# Editing an antibody Fv against a bacterial HEAT repeat protein

The target was a HEAT repeat domain-containing protein from a Gammaproteobacteria bacterium, possibly a single domain of it: MNREEMFMQLMAVARETPETRRQLVTILSQEAFHRQSLLGTLLEDLRMRGAPVEFIECIGFLRDDDTAARALELLRG

The starting Fv was: VH: QVQLQQSGAELMKPGASVKISCKATGYSLSVGSIAWVKQRPGHGLEWIGEIRQLLDLINYNEKFKGKATFTADTSSNTAYMQLSSLTSEDSAVYYCARKHDYYHTLDYWGQGTTLTVSS VL: DIQMTQTTSSLSASLGDRVTISCRASQDISNYLNWYQQKPDGTVKLLIYYTDKLRSGVPSRFSGSGSGTDYSLTISNLEQEDIATYFCQQDLRLPLTFGGGTKLEIK

Co-folded model of the target and the binder:
Amino acid sequence: MNREEMFMQLMAVARETPETRRQLVTILSQEAFHRQSLLGTLLEDLRMRGAPVEFIECIGFLRDDDTAARALELLRG
Amino acid sequence: QVQLQQSGAELMKPGASVKISCKATGYSLSVGSIAWVKQRPGHGLEWIGEIRQLLDLINYNEKFKGKATFTADTSSNTAYMQLSSLTSEDSAVYYCARKHDYYHTLDYWGQGTTLTVSS
Amino acid sequence: DIQMTQTTSSLSASLGDRVTISCRASQDISNYLNWYQQKPDGTVKLLIYYTDKLRSGVPSRFSGSGSGTDYSLTISNLEQEDIATYFCQQDLRLPLTFGGGTKLEIK
């Protein structure tokens, strides 16, 4: 599965999961420095819970500013 | 310079509840997280759990579910841990600690709060 | 849960000595291993994270090593201020777990 397919799958899962959607919107609404720190916390929590590597990788795409902006638009709309 | 100031020692009776506070300076709880640790002689250090209020992310060690409850007040920049239905097993020193923003380690610790539960 | 074992609960050494404190995990923890120092007054400080990364401000006489299930903290040229109890801790998986501690005393 390529990066674009993984990203769109993440967006679909997040839109169907209210708590995940809210967490991501909260993180993605922050200025870049705080966004990076909050994403780091979420990624660490997922790692420590043993989440699938592909899911962790997908969340990690949101460190990129353009990807983050796109995700925020999709999750609010 | 991060500092975590905990509330003072508590002497409690079995069955009561207690709330230990952890006031942060130099570190904002609006975007940060606090962990809680129990220390009893013979049992070493036990991670109770952690809270990051902004994300509603609260992790409890299964051993402490139903015993410990975490909250945070971002307006006063203070984290709280409530311990319910106290027993002598709850007598310990309790620490709060911040998780480092980048490495997520427990890099600054409060001074500890001694709880004594006696009949 | 990942169990962390420090088989030596108490260690006596002389000033200037080199001491090594051991820590073993019940399974591979992929270097997700931290070391904490607790002074006699109860003050706790992070010394080393991710096996061998020295926290800023910690004296270079402290070093960490290891991999897999076996990890060590080494203090070279032991000083009076190093009297403390040392704890290892894993952060690979929840719940986070600590070793039982090694109390370092001066002869």

The site was a largely helical surface spanning target Arg22 to Gly50. It combined nonpolar side chains (Ile27, Leu38, Leu42, Met48), small polar ones (Thr26, Ser37, Thr41) and charges of both signs (Arg22, Glu44, Asp45, Arg47, Arg49).

All complex structures were predicted, and effects on binding were computed from their interfaces rather than measured. Binder residues are labelled heavy or light and numbered sequentially along each chain, not by an antibody scheme. Each step edited the template, meaning the best design so far.

## 1. Heavy Leu55 and light Arg93

Changing heavy leucine 55 to valine and light arginine 93 to serine made predicted binding weaker. The edits shortened a nonpolar side chain in CDR-H2 and removed a positive charge from CDR-L3. Neither the starting Fv nor this variant could be placed reliably on the target, so contacts offered no explanation.

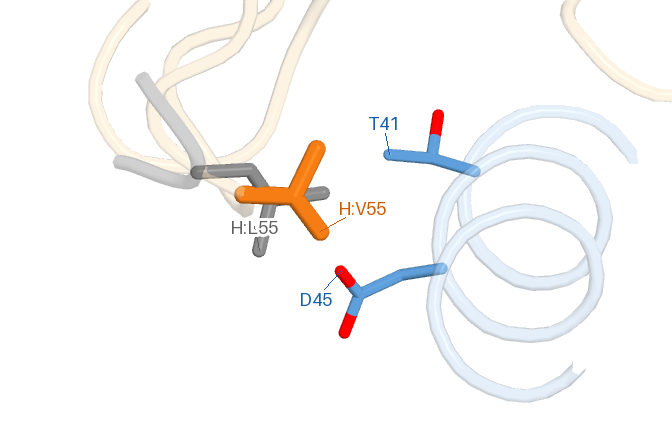
Heavy leucine 55 to valine near target Thr41 and Asp45, with the old binder laid onto the new pose (old side chain gray, new one orange, target residues blue). Only one of the repeated predictions is pictured each time, with dashes for its possible hydrogen bonds; only those that persist from model to model count as bonds in the text.

## 2. Light Leu92 and Arg93

With light leucine 92 to tryptophan and light arginine 93 to phenylalanine, predicted binding was about the same. Adjacent aromatic rings gave CDR-L3 more surface to bury, but the Fv's position remained uncertain. The edits were not kept.

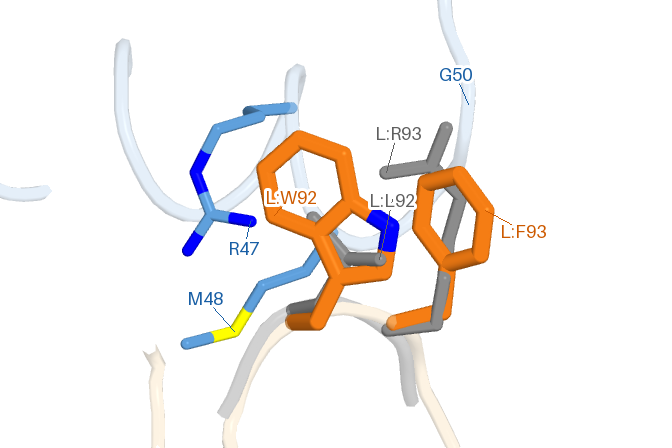
Light leucine 92 to tryptophan and arginine 93 to phenylalanine, with target Arg47, Met48 and Gly50.

## 3. Heavy Lys99 and light Leu92

The variant carrying heavy lysine 99 to threonine and light leucine 92 to arginine was predicted to bind worse. In effect, a positive charge moved from CDR-H3 to CDR-L3. No dependable binding mode emerged, and the loss could not be assigned to either edit.

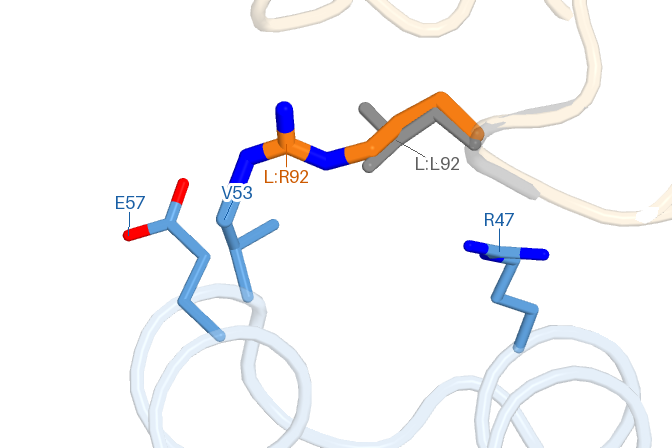
Light leucine 92 to arginine near target Arg47, Val53 and Glu57, with the old binder overlaid on the new pose.

## 4. Heavy Leu55

Heavy leucine 55 to threonine, made alone, weakened predicted binding. Threonine is shorter and more polar than leucine and, like valine, branches next to the backbone. This suggested that leucine's nonpolar reach mattered, although the pose was too uncertain to show how.

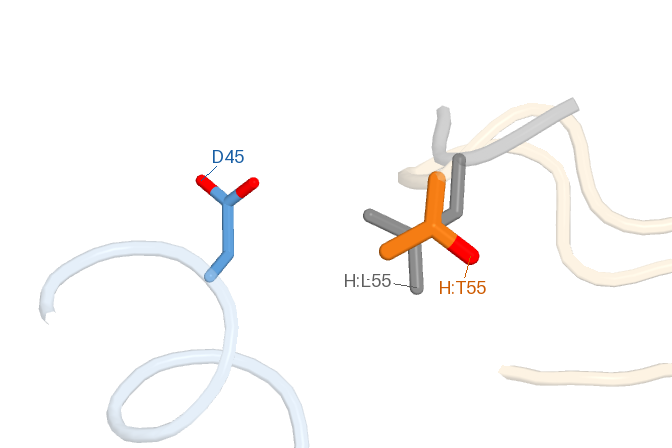
Heavy leucine 55 to threonine near target Asp45, with the old binder overlaid on the new pose.

## 5. Heavy Leu55

After heavy leucine 55 to arginine, the Fv was predicted to bind worse. Again there were no trustworthy contacts to compare. Arginine has length but ends in a charge, so the simplest inference from all the replacements here was that the position preferred both leucine's shape and its hydrophobicity.

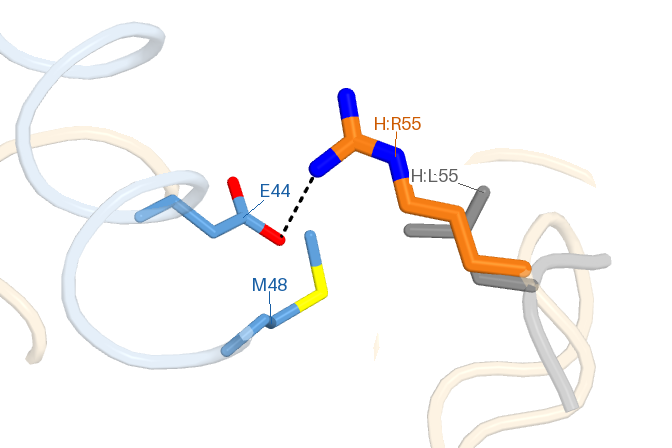
Heavy leucine 55 to arginine near target Glu44 and Met48, with the old binder overlaid on the new pose.

## 6. Heavy Leu57

Changing heavy leucine 57 to threonine gave weaker predicted binding. Losing nonpolar surface from CDR-H2 may have been the cost, but without a settled pose this remained a guess.

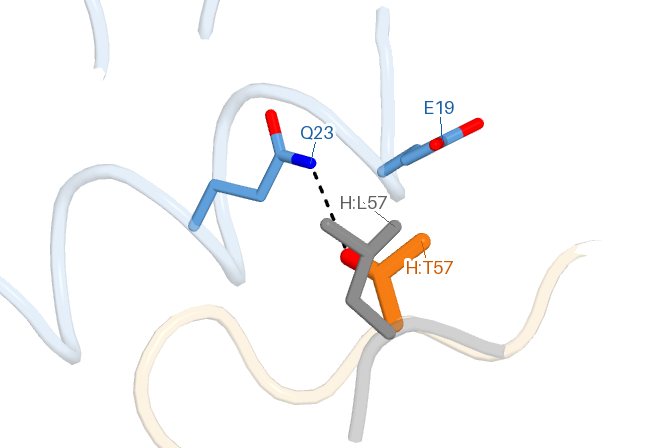
Heavy leucine 57 to threonine near target Glu19 and Gln23, with the old binder overlaid on the new pose.

## 7. Light Tyr32

With light tyrosine 32 to aspartate, the design was predicted to bind worse. A broad aromatic ring in CDR-L1 gave way to a short acid, which is costly to bury. The modelled placement was too doubtful to explain the result, and the starting Fv remained the template.

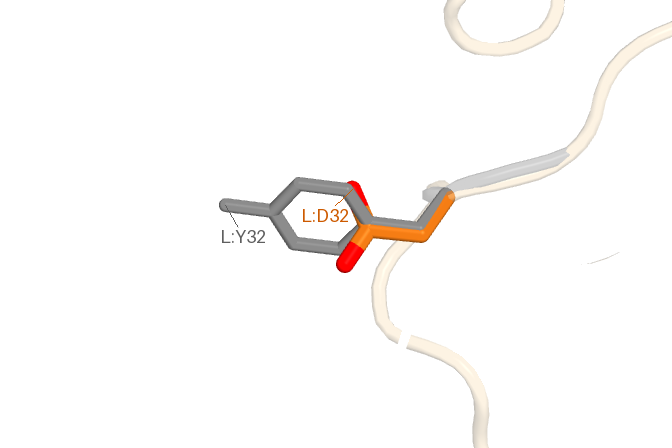
Light tyrosine 32 to aspartate, with the old binder overlaid on the new pose and no target residue near enough to draw.

## 8. Heavy Arg52 and Asp56

Heavy arginine 52 to histidine, together with heavy aspartate 56 to glutamate, made predicted binding far stronger. Where the template had lacked a reliable placement, this variant had a well-defined one. Heavy His52 rested against target Thr41, and heavy Glu56 formed a salt bridge with target Arg22.

The compact histidine ring may have fitted the helix face better than a long, charged arginine, while glutamate's extra methylene may have brought the acid within reach of its partner. Neither edit was tried alone, so the gain belonged to the pair. Both entered the template.

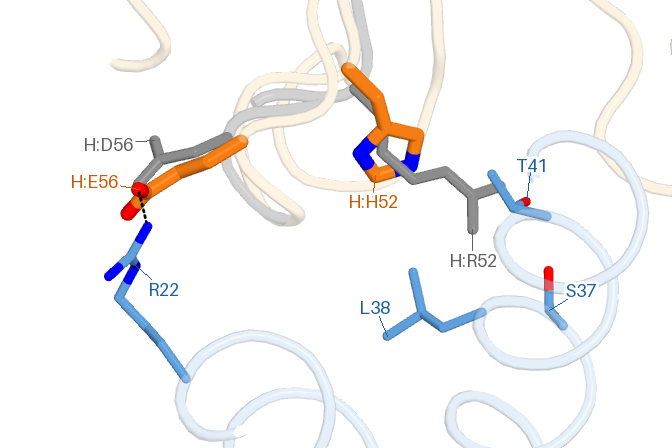
Heavy arginine 52 to histidine and aspartate 56 to glutamate, with target Arg22, Ser37, Leu38 and Thr41.

## 9. Heavy Glu56 and His104

The combination of heavy glutamate 56 to tyrosine and heavy histidine 104 to asparagine was predicted to bind worse. Heavy Tyr56 lay against target Arg22 but could not preserve the salt bridge. In CDR-H3, heavy Asn104 retained the histidine's packing with target Glu44 and also reached target Met48. Elsewhere, heavy Asp101 gained a hydrogen bond to target Ser37.

The lost charge pair plausibly outweighed these additions, though removing the histidine ring may also have hurt. The template was unchanged.

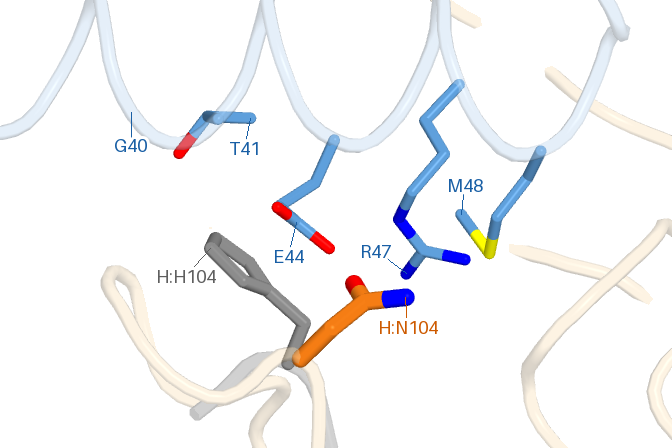
Heavy histidine 104 to asparagine, with target Gly40, Thr41, Glu44, Arg47 and Met48.

## 10. Light Asp91

Light aspartate 91 to serine weakened predicted binding. The aspartate's backbone had hydrogen-bonded to target Arg47, whereas the serine only grazed target Met48. Because a backbone bond was lost, the side chain may have helped hold CDR-L3 in shape. Heavy His104 gained a hydrogen bond to target Glu44 and contact with target Met48, but these apparently did not compensate, and the edit was dropped.

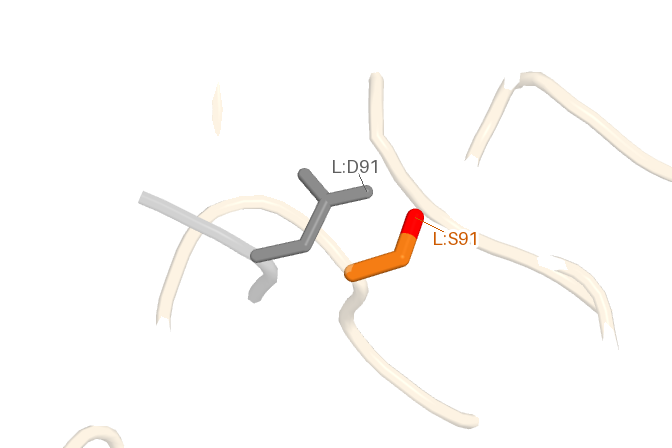
Light aspartate 91 to serine, with no target residue near enough to draw.

## 11. Heavy Leu57

With heavy leucine 57 to isoleucine, the Fv was predicted to bind better. Both isomers packed against target Asp45, so the local contact did not explain the gain. The difference appeared at heavy His104, which now hydrogen-bonded to the backbone of target Gly40 and leaned on target Thr41. Moving the side chain's branch point may have subtly reseated the Fv on the helix. Heavy Ile57 was carried forward.

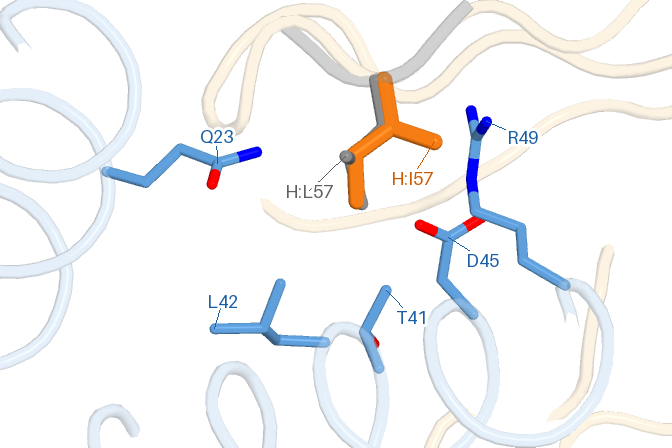
Heavy leucine 57 to isoleucine, with target Gln23, Thr41, Leu42, Asp45 and Arg49.

## 12. Light Asp91

Changing light aspartate 91 to glutamine made predicted binding stronger. The glutamine kept the backbone hydrogen bond to target Arg47 and added a hydrogen bond to target Glu44. A longer, neutral amide can donate to a carboxylate that aspartate would repel and serine might not reach, which could explain the results at this position.

Heavy Asn59 lost its hydrogen bond to target Arg49, and light Arg93 lost contact with target Gly50. Despite those losses, this variant became the template.

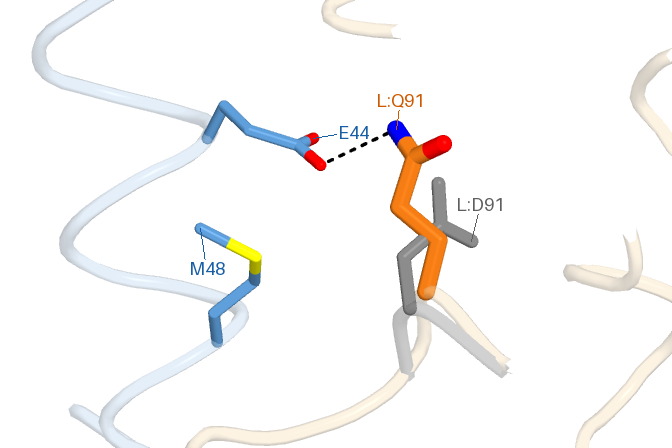
Light aspartate 91 to glutamine, with target Glu44 and Met48.

## 13. Heavy Ile34 and light Leu92

Heavy isoleucine 34 to methionine and light leucine 92 to arginine left predicted binding essentially unchanged. Heavy position 34, in CDR-H1, made no lasting contact with the target in either form. Light Arg92 kept leucine's backbone hydrogen bond to target Arg47 but set a positive charge beside that arginine. Any repulsion seemed small or offset, and neither edit was retained.

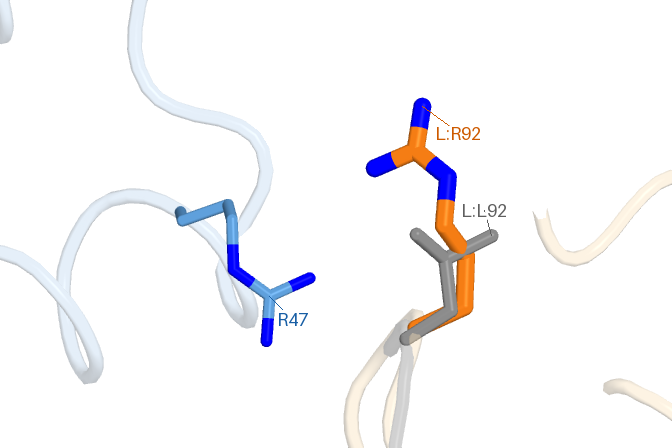
Light leucine 92 to arginine, with target Arg47.

## 14. Heavy Asp101

After heavy aspartate 101 to proline, the design was predicted to bind about as well as the template. Both residues only brushed target Ser37, which may be why CDR-H3 tolerated losing a charge and gaining a rigid ring. Heavy Asn59 recovered its hydrogen bond to target Arg49 without a clear benefit. The template kept its aspartate.

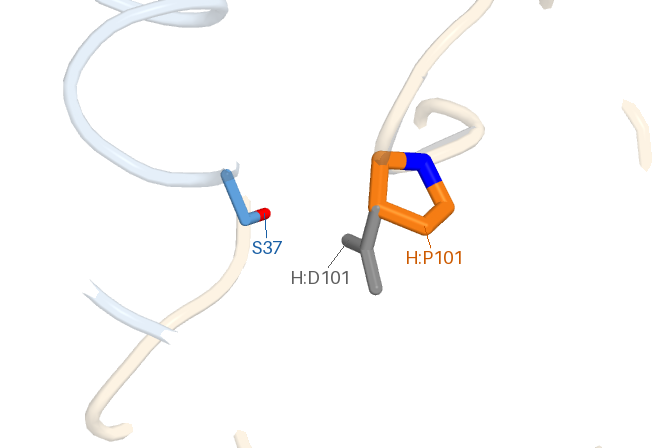
Heavy aspartate 101 to proline, with target Ser37.

## 15. Heavy Leu106 and light Leu92

Pairing heavy leucine 106 to methionine with light leucine 92 to arginine made no appreciable difference to predicted binding. Neither residue at heavy position 106 consistently touched the target. Light Arg92 again held the backbone bond to target Arg47 while bringing like charges together, suggesting that this position contributed mainly through its main chain. The edits were not kept.

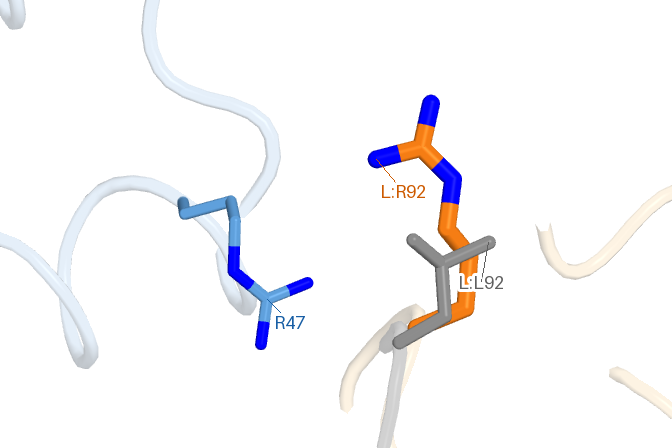
Light leucine 92 to arginine, shown beside target Arg47.

## The resulting design

The best design was the template from step 12, which was predicted to bind far better than the start and had a confidently modelled interface. It carried heavy arginine 52 to histidine, heavy aspartate 56 to glutamate, heavy leucine 57 to isoleucine and light aspartate 91 to glutamine.

Its sequence was: VH: QVQLQQSGAELMKPGASVKISCKATGYSLSVGSIAWVKQRPGHGLEWIGEIHQLLEIINYNEKFKGKATFTADTSSNTAYMQLSSLTSEDSAVYYCARKHDYYHTLDYWGQGTTLTVSS VL: DIQMTQTTSSLSASLGDRVTISCRASQDISNYLNWYQQKPDGTVKLLIYYTDKLRSGVPSRFSGSGSGTDYSLTISNLEQEDIATYFCQQQLRLPLTFGGGTKLEIK

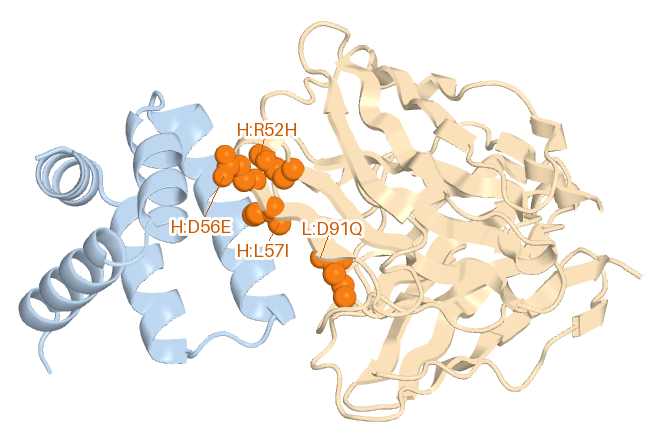
The whole final complex, with the target pale blue, the binder pale orange and side chains that differ from the start as orange spheres.

## What this target wanted from a binder

The predictions favored a largely nonpolar CDR-H2 with a well-placed acid. Heavy Leu54 covered target Thr26 and Leu38, while heavy Leu55 packed against target Ile27, Leu38 and Thr41 and bonded through its backbone to target Gln23. Heavy His52 on target Thr41 and heavy Glu56 opposite target Arg22 were favored as a pair. At heavy position 57, isoleucine was preferred to leucine.

Further along the site, the models favored hydrogen-bonding side chains: heavy His104 for the backbone of target Gly40, heavy Asn59 for target Asp45, and the long neutral amide of light Gln91 for target Glu44. Target Arg47 was held by the ring of light Tyr32 and the backbone of light residues 91 and 92, while light Leu94 met target Met48 with both backbone and side chain. Heavy Leu54, heavy Asn59 and light Leu94 were never edited, so their roles rested on modelled contacts alone.

The predictions argued against shorter or charged residues at heavy 55, threonine at heavy 57 and aspartate at light 32, although all were tried before the pose settled. They also disfavored serine at light 91, and replacing heavy Glu56 and His104 together. Extra contacts did not by themselves mean stronger predicted binding: once the pose was established, the gains came from edits that preserved the salt bridge to target Arg22 and the backbone bonds to target Arg47.